# Mutating a minibinder against the thioesterase PaaI

Our target is the bacterial hydroxyphenylacetyl-CoA thioesterase PaaI.

Here is its sequence: MSETQVEKPLPHAILENDYATQWMGIEVVEVSDGKAVITMELKREMLNGFGIAHGGMIFALADTAFALSCNPPEGSEDTITVASGVDINFLKPGIPGRLLTASARRVSQQGRSGLYDITVTQPGRDGATETVAEFRGRSRTVPKPKSR

And here is our starting binder: SSSLSAGGKKLTEEEFQAEVEKVRRHLDVIVQTADDYPTALKNMKAFAASRLEENGGNKRLKKAFDPMIKQAERLIKEAGGDLEKFRADYKAAN

Computed backbone of the complex, before any changes:
Amino acid sequence: MSETQVEKPLPHAILENDYATQWMGIEVVEVSDGKAVITMELKREMLNGFGIAHGGMIFALADTAFALSCNPPEGSEDTITVASGVDINFLKPGIPGRLLTASARRVSQQGRSGLYDITVTQPGRDGATETVAEFRGRSRTVPKPKSR
Amino acid sequence: SSSLSAGGKKLTEEEFQAEVEKVRRHLDVIVQTADDYPTALKNMKAFAASRLEENGGNKRLKKAFDPMIKQAERLIKEAGGDLEKFRADYKAAN
Repeated sequence: MSETQVEKPLPHAILENDYATQWMGIEVVEVSDGKAVITMELKREMLNGFGIAHGGMIFALADTAFALSCNPPEGSEDTITVASGVDINFLKPGIPGRLLTASARRVSQQGRSGLYDITVTQPGRDGATETVAEFRGRSRTVPKPKSR
Repeated sequence: SSSLSAGGKKLTEEEFQAEVEKVRRHLDVIVQTADDYPTALKNMKAFAASRLEENGGNKRLKKAFDPMIKQAERLIKEAGGDLEKFRADYKAAN
């Protein structure tokens, strides 16, 4: 970040050099240990041939929320938490002009293994929240490799 | 080259409306996803402030955002500690 405003703190340590998240235009609403709420506006480049969100873009949004929820916002010297497996179910089309929200929450943690639920939502008719996708992530916390 | 004006970054009407809508939508997400009132209000203020800073402290945007924050403060008070009532009242008002 070579902008003239180099003093803005990142809301999460793993967003440093996360050019994919920056390109997607993801905004962070909240992050804490075991929780992440993020939003994304659908860009024209994210639409499929039917004019709705590509499933891969919905997945990328959910995966970002998952990563932010399972890694501490301040970072860690000793460990990293990575995905060991994920499952996604697409329930409704993501509609251009409707703000997508991915909400991640830790369901359980047993030792180095975690289980997370991520829901992707958008406003529906009359402002009611509707679910676009459900994503379940399995995480594994492993030691950081040391460079020395 | 843009000028360093006291009014902040100049915005077209379209840009202004886009920023107002962006803040409105994100504040709604904050209200619907927060676990408690202090966190919700803190995050709402922080997001609005971040958008003002990104726009050079634009006074027209500040005039648009300040009532949104005051509305949330009033609805929190009226909800009397009932988070679900606050959420419902906020949605109805916005």

None of these binders has been made or tested, so every structure and binding effect is a prediction.

## Candidate 1: Asp35Glu

We begin in a binder loop, where Asp35 forms salt bridges with target Lys35 and Arg105 but also sits near the target's negative Glu30. Scoring Asp35Glu suggests better binding, so this becomes the parent sequence, the design we build on.

Glu35 pairs only with target Lys35, and binder Arg25 gains a hydrogen bond to the backbone of target Gly97. That bond, along with relief from the like charge, may outweigh the lost bridge.

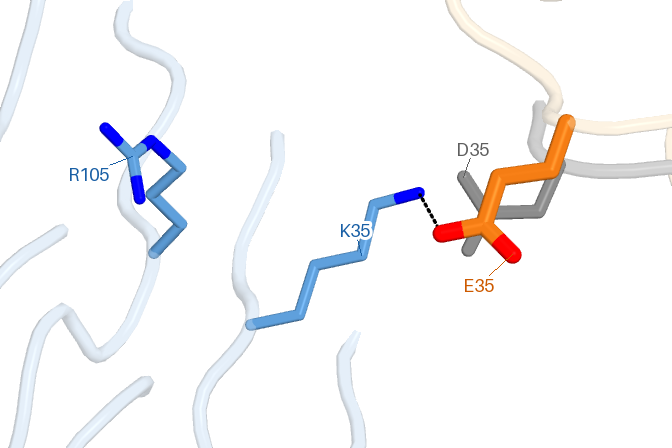
Asp35Glu, with the old side chain in gray, the new one in orange, and target Lys35 and Arg105 in blue. Dashes in these pictures mark polar contacts in a single prediction; some don't hold up in repeat predictions, and the text doesn't count them.

## Candidate 2: Val29Arg, Thr39Asp, Phe47Arg

On the binder's second helix, Val29 rests against target Thr39. On its third, binder Thr39 grazes target Glu30, and Phe47 leans on target Glu27. With these mutations, the binder is predicted to hold the target far less firmly, and we keep the parent.

No reliable bound arrangement emerges. Putting charges in place of hydrophobic contacts is plausibly costly, but we cannot separate the three effects.

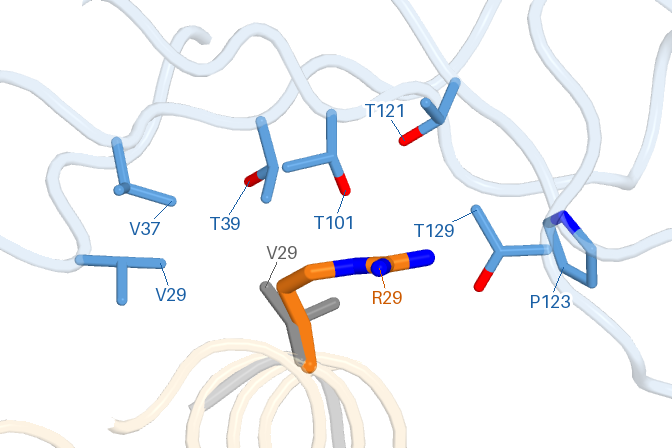
Val29Arg, overlaid on the parent's pose near target Val29, Val37, Thr39 and Thr101.

## Candidate 3: Val29Asn, Gln32Leu

Binder Val29, against target Thr39, now turns polar, while Gln32, which hydrogen-bonds to target Thr129, turns hydrophobic. Compared with the parent sequence, the prediction is far worse, so neither mutation stays.

The binder finds no convincing placement. Asparagine may be expensive to bury, and leucine's side chain cannot hydrogen-bond; either could be responsible.

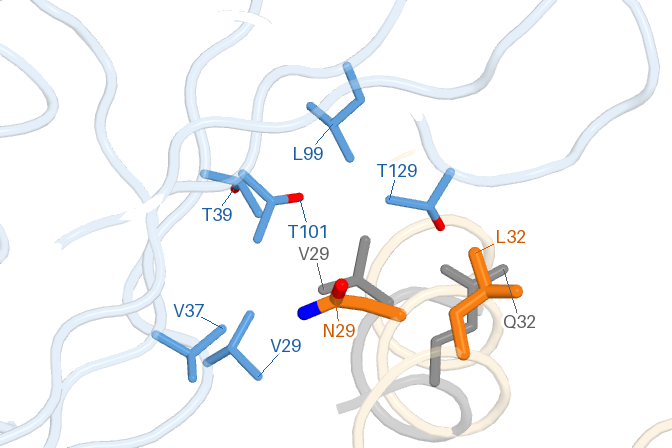
Val29Asn and Gln32Leu, overlaid on the parent's pose near target Val29, Thr39 and Thr129.

## Candidate 4: Arg25His

From the second helix, binder Arg25 lies along target Leu99 and bonds to the backbone of target Gly97. Scoring Arg25His suggests much poorer binding, and arginine stays.

This mutation alone leaves us without a dependable pose. Histidine is shorter and mostly uncharged, so it probably cannot reproduce arginine's reach to that target loop.

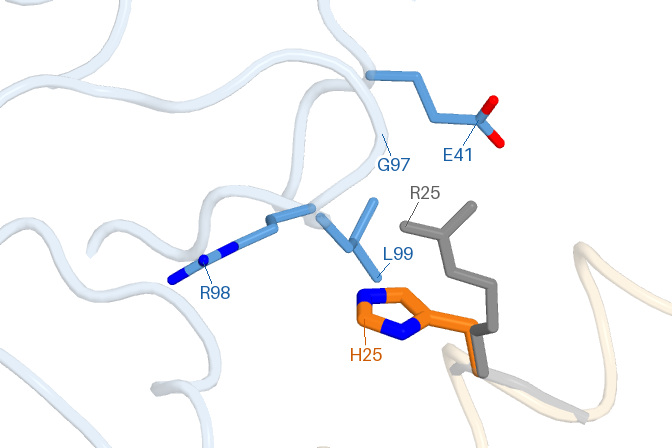
Arg25His, overlaid on the parent's pose beside target Glu41, Gly97 and Leu99.

## Candidate 5: Arg25Ile, His26Ser, Glu35Asp

Here binder Arg25, at target Gly97 and Leu99, changes along with His26, which touches target Glu27, Thr39 and Leu99 and hydrogen-bonds to that threonine. Binder Glu35, partner of target Lys35, reverts too. With these mutations, the modelled binder holds less firmly, and we set them aside.

The pose shifts. Ile25 meets target Leu99 and Pro123, Ser26 meets target Val29, and Asp35 has no lasting partner. The new contacts apparently fail to repay the lost hydrogen bonds and histidine's broad packing.

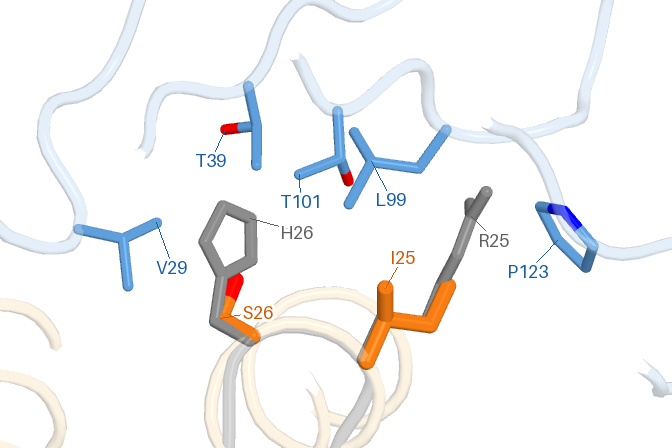
Arg25Ile and His26Ser near target Val29, Thr39, Leu99 and Pro123, with the parent overlaid on the new pose.

## Candidate 6: Ser50Tyr, Glu54Lys

On the binder's third helix, Ser50 has no regular contact, while Glu54 forms a salt bridge with target Lys8. Against the parent sequence, this pair is predicted to be better, and we carry both forward.

Tyr50 now lies against target Glu27 and hydrogen-bonds to it, whereas Lys54 has no stable partner. Tyrosine's longer reach is the likelier source of the gain, although the two mutations arrive together.

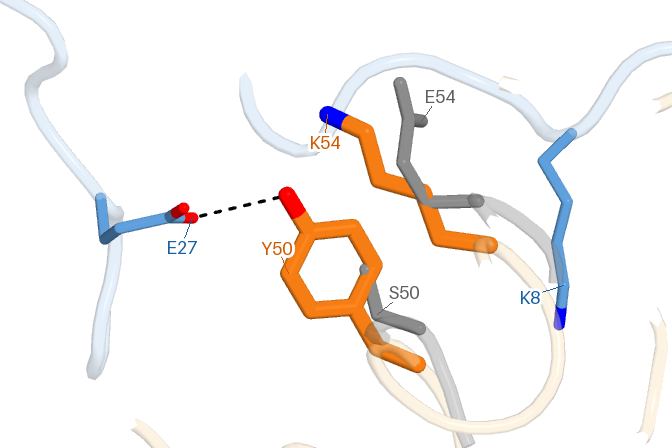
Ser50Tyr and Glu54Lys, with target Lys8 and Glu27.

## Candidate 7: Val29Ser

In this parent, binder Val29 nestles against target Thr39 and Thr101. Scoring Val29Ser suggests far poorer binding, so we keep valine.

There is no trustworthy pose, and this time the position is isolated. Serine is small and polar, which suggests that valine's hydrophobic bulk matters. That also fits the arginine and asparagine candidates.

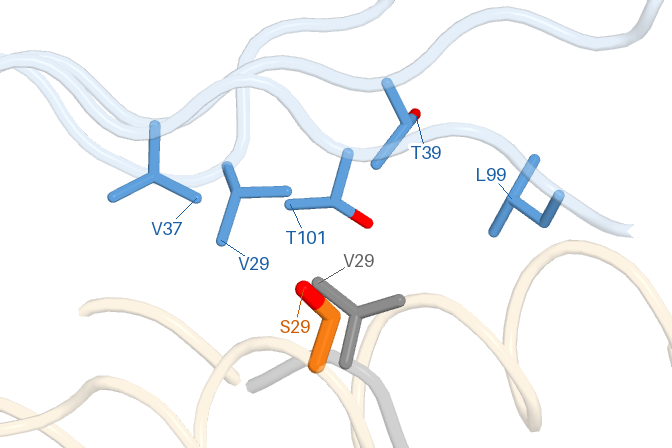
Val29Ser among target Val29, Val37, Thr39, Leu99 and Thr101.

## Candidate 8: Tyr37Leu, Leu52Ala, Pro67Ala

Binder Tyr37 and Leu52 sit in the third helix and Pro67 in the fourth, and none consistently touches the target. With all three mutated, the binder is expected to hold much less firmly. The parent stands.

The replacements also stay off the target. Elsewhere, binder Glu53 loses its packing and salt bridge with target Lys8, while Arg25 gains a bridge to target Glu41. Altered packing inside the binder may be reaching the interface indirectly.

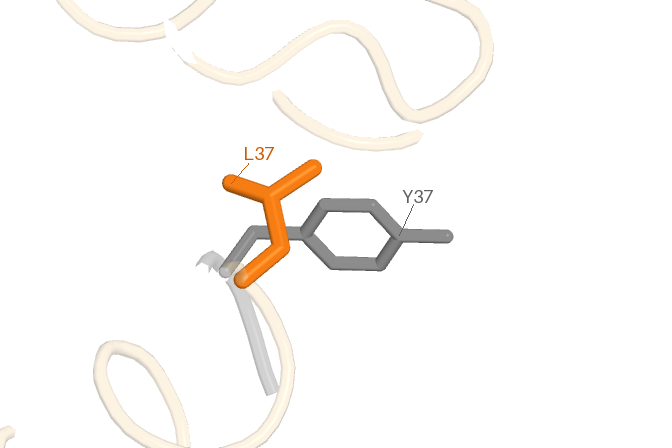
Tyr37Leu, with the parent overlaid on the new pose and no target residue close enough to draw.

## Candidate 9: Pro67Ala

Now we take Pro67Ala alone, at a binder position with no steady target partner. Set beside the parent sequence, it is computed to be about equivalent, and we leave the parent unchanged.

Ala67 makes no contact either, though binder Lys22 adds packing against target Glu27. By itself, then, this mutation does not account for the previous result.

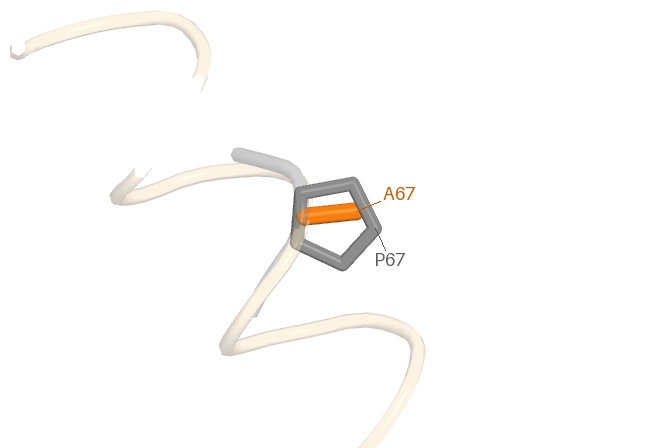
Pro67Ala, with no target residue near enough to show.

## Candidate 10: Glu35Asp, Tyr37Leu, Pro67Ala

Binder Glu35, bridged to target Lys35, returns to aspartate, alongside mutations of the noncontacting Tyr37 and Pro67. Scoring this combination suggests better binding, and all three enter the parent sequence.

Asp35 pairs with both target Lys35 and Arg105, now without the close approach to target Glu30, and binder Lys22 settles against target Glu27. Leu37 and Ala67 remain off the interface. Since glutamate did better earlier, the preferred acid may depend on context. Suspicion for candidate 8 also moves toward Leu52Ala, though we have not isolated it.

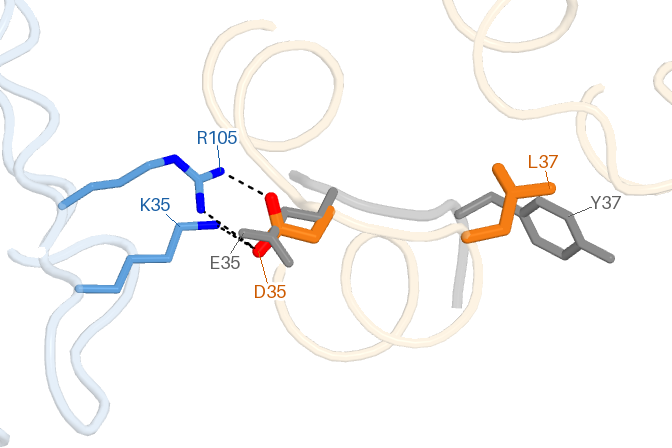
Glu35Asp and Tyr37Leu, with target Lys35 and Arg105.

## Candidate 11: Lys22Arg, Tyr50Arg, Lys91Asn

Binder Lys22 and Tyr50 both press on target Glu27, adding a salt bridge and a hydrogen bond respectively. From the fifth helix, Lys91 bonds to the backbone of target Gly127. With these mutations, the predicted hold is weaker, so we drop them.

Arg22 turns to target Glu41, Arg50 bonds to the backbone of target Val28, and Asn91 loses touch. Binder His26 also leaves target Glu27, so abandoning that glutamate may explain part of the cost.

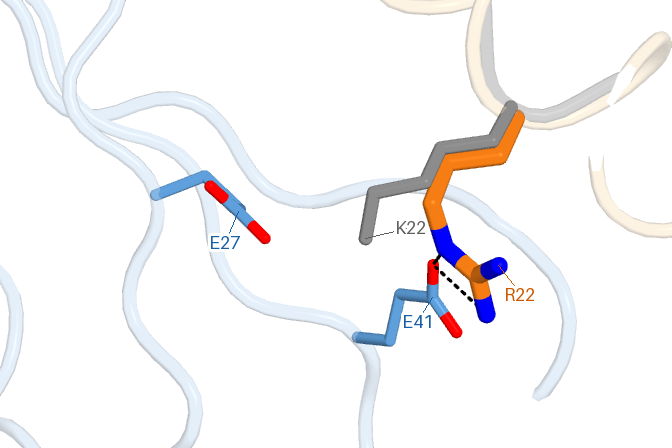
Lys22Arg, with target Glu27 and Glu41.

## Candidate 12: Ala34Gln, Glu53Thr

Binder Ala34, in the loop, only brushes target Glu30 and Lys35, while Glu53 lies against target Lys8 in a salt bridge. Relative to the parent sequence, the prediction is much worse, and neither mutation is kept.

Gln34 gains packing and a hydrogen bond with target Glu30, but Thr53 lets go of target Lys8. Binder Thr33 loses its backbone bond to target Lys35, Asp35 its bridge to target Arg105, and Tyr50 its packing against target Glu27. Those losses seem to swamp the gain.

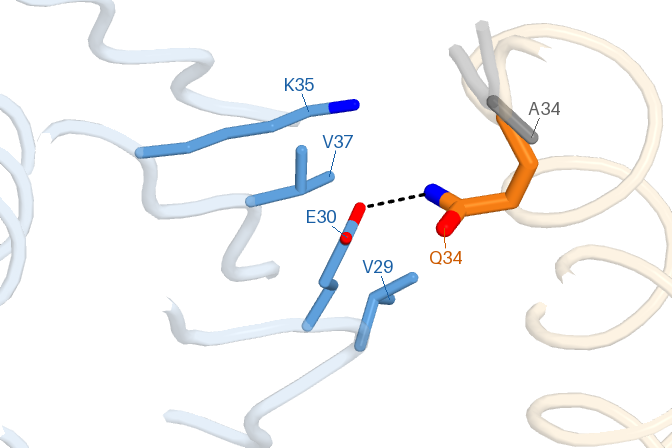
Ala34Gln beside target Val29, Glu30, Lys35 and Val37.

## Candidate 13: Val29Met, Asp35Ile, Tyr50Asn

Binder Val29 touches target Val29 and Thr39, Asp35 pairs with target Lys35 and Arg105, and Tyr50 holds target Glu27. Scoring these mutations suggests far poorer binding, and the parent remains.

We get no credible pose to inspect. Methionine may be too long, isoleucine cannot form salt bridges, and asparagine lacks tyrosine's reach, but we cannot apportion the blame.

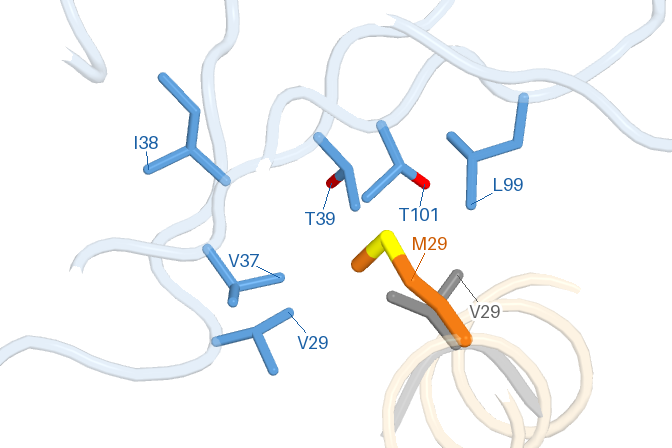
Val29Met, overlaid on the parent's pose near target Val29, Val37, Thr39 and Thr101.

## Candidate 14: Tyr50Arg

This time only binder Tyr50 changes, giving up its ring and hydroxyl at target Glu27. With Tyr50Arg, the modelled binder holds far less firmly, so tyrosine stays.

Arg50 does form a salt bridge with target Glu27, but the binder shifts. Its Lys22 loses that glutamate, Asp35 loses target Arg105, and Asp36 approaches the like-charged target Glu30, although Asn43 gains a backbone partner in target Val29. Here and in the milder candidate 11, arginine appears unable to preserve the network around target Glu27.

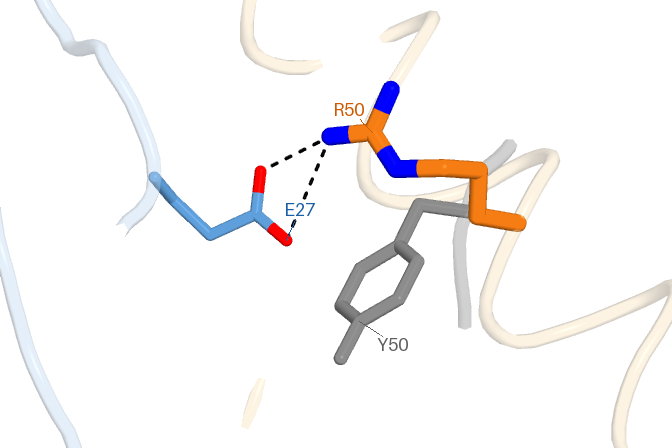
Tyr50Arg and target Glu27, with the parent overlaid on the new pose.

## Candidate 15: Lys9Met, Asn43Ala

Binder Lys9 sits in a loop with no regular target contact, and Asn43, on the third helix, skims target Val29 and Glu30. Against the parent sequence, the computed result is far worse, and we discard both.

Met9 stays clear, Ala43 still skims target Val29, and binder Arg25 loses its bond to target Gly97. These modest changes do not really explain so large a drop.

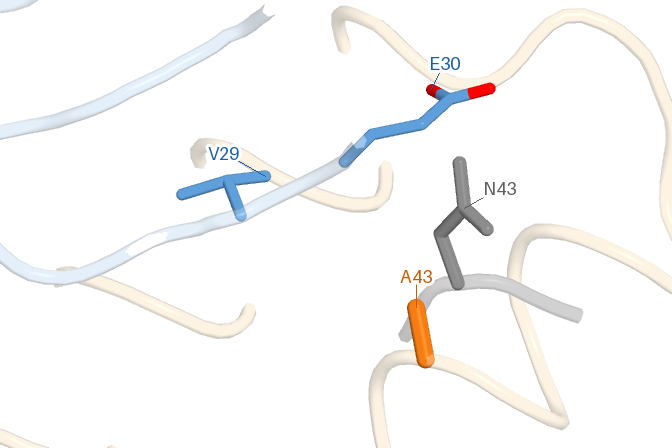
Asn43Ala, with target Val29 and Glu30.

## Candidate 16: Lys9Arg, Arg25His

A conservative swap at the binder's noncontacting Lys9 accompanies the replacement of Arg25, which meets target Gly97 and Leu99. Scoring the pair suggests much poorer binding, so we stay with the parent.

The binder's placement is again uncertain. Arg25His did the same alone in an earlier parent, making it the probable cause.

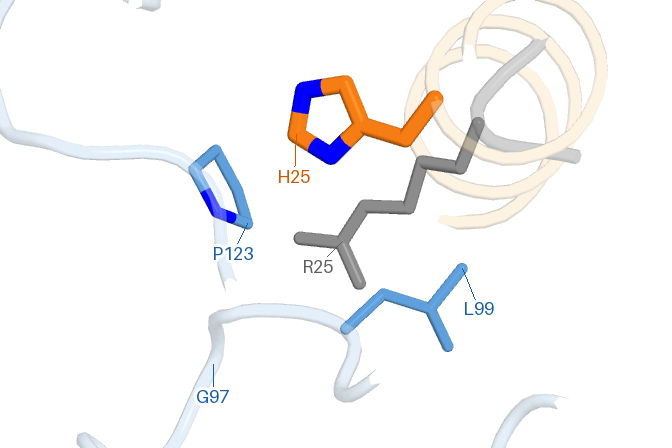
Arg25His near target Gly97, Leu99 and Pro123.

## Candidate 17: Ile30Ala, Asn43Asp, Glu53Trp

Binder Ile30 rests on target Val29, Asn43 lightly touches target Val29 and Glu30, and Glu53 pairs with target Lys8. With these mutations, the expected hold is far weaker, and none is retained.

Ala30 hardly reaches target Val29, Asp43 brings a negative charge against target Glu30, and Trp53 touches target Lys8 without a salt bridge. Binder Tyr50 also releases target Glu27. Lost packing, repulsion and the missing charge pair could all contribute.

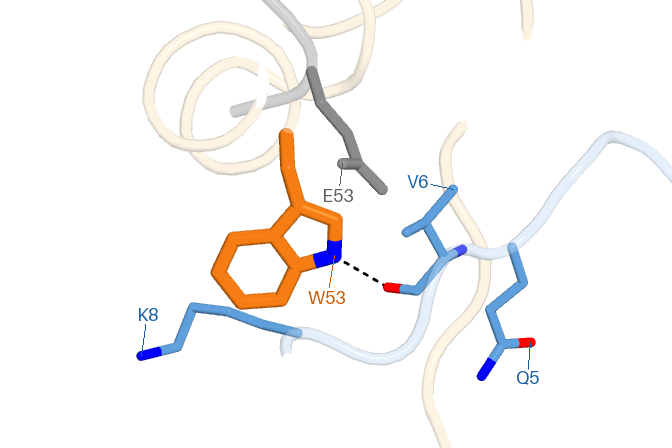
Glu53Trp, with target Gln5, Val6 and Lys8.

## What PaaI wants from a binder

Our best design is candidate 10: SSSLSAGGKKLTEEEFQAEVEKVRRHLDVIVQTADDLPTALKNMKAFAAYRLEKNGGNKRLKKAFDAMIKQAERLIKEAGGDLEKFRADYKAAN

It carries Tyr37Leu, Ser50Tyr, Glu54Lys and Pro67Ala, with position 35 back at aspartate. It is predicted to bind far better than the start, through a confidently modelled interface.

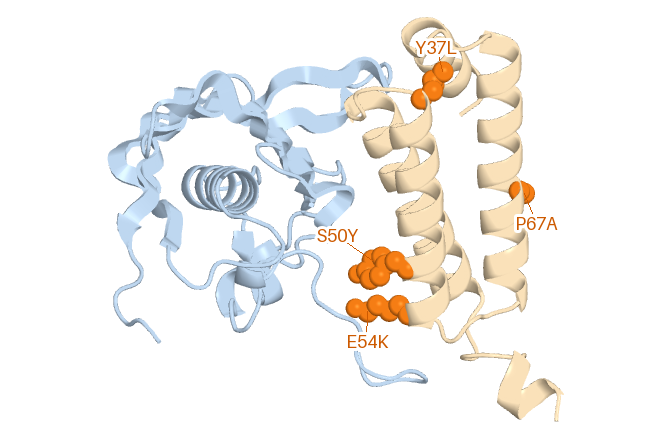
The final complex, with the target in pale blue, the binder in pale orange, and side chains that differ from the start as orange spheres.

The predictions favor a helix laid against the target's strands. At its center, binder Val29 and Ile30 supply branched hydrophobic side chains to the patch around target Val29 and Thr39. Beside them, binder His26 hydrogen-bonds to that threonine, the long Arg25 reaches target Gly97 and Leu99, and Thr33 meets target Lys35 and Val37.

Around this center, they favor well-placed polar partners. Binder Lys22 and Arg51 offer positive charges to target Glu27, while Tyr50 adds a ring and a hydrogen bond. An acid at binder position 35 pairs with target Lys35 and, as aspartate, Arg105. Binder Glu53 pairs with target Lys8, and Lys91 bonds to the backbone of target Gly127.

The clearest things to avoid in the binder are serine at 29, histidine at 25 and arginine at 50. Combined mutations also caution against other replacements for Val29, shrinking Ile30 or Leu52, and placing acids near target Glu30. Throughout, the predictions favor new contacts that leave most of the existing network in place.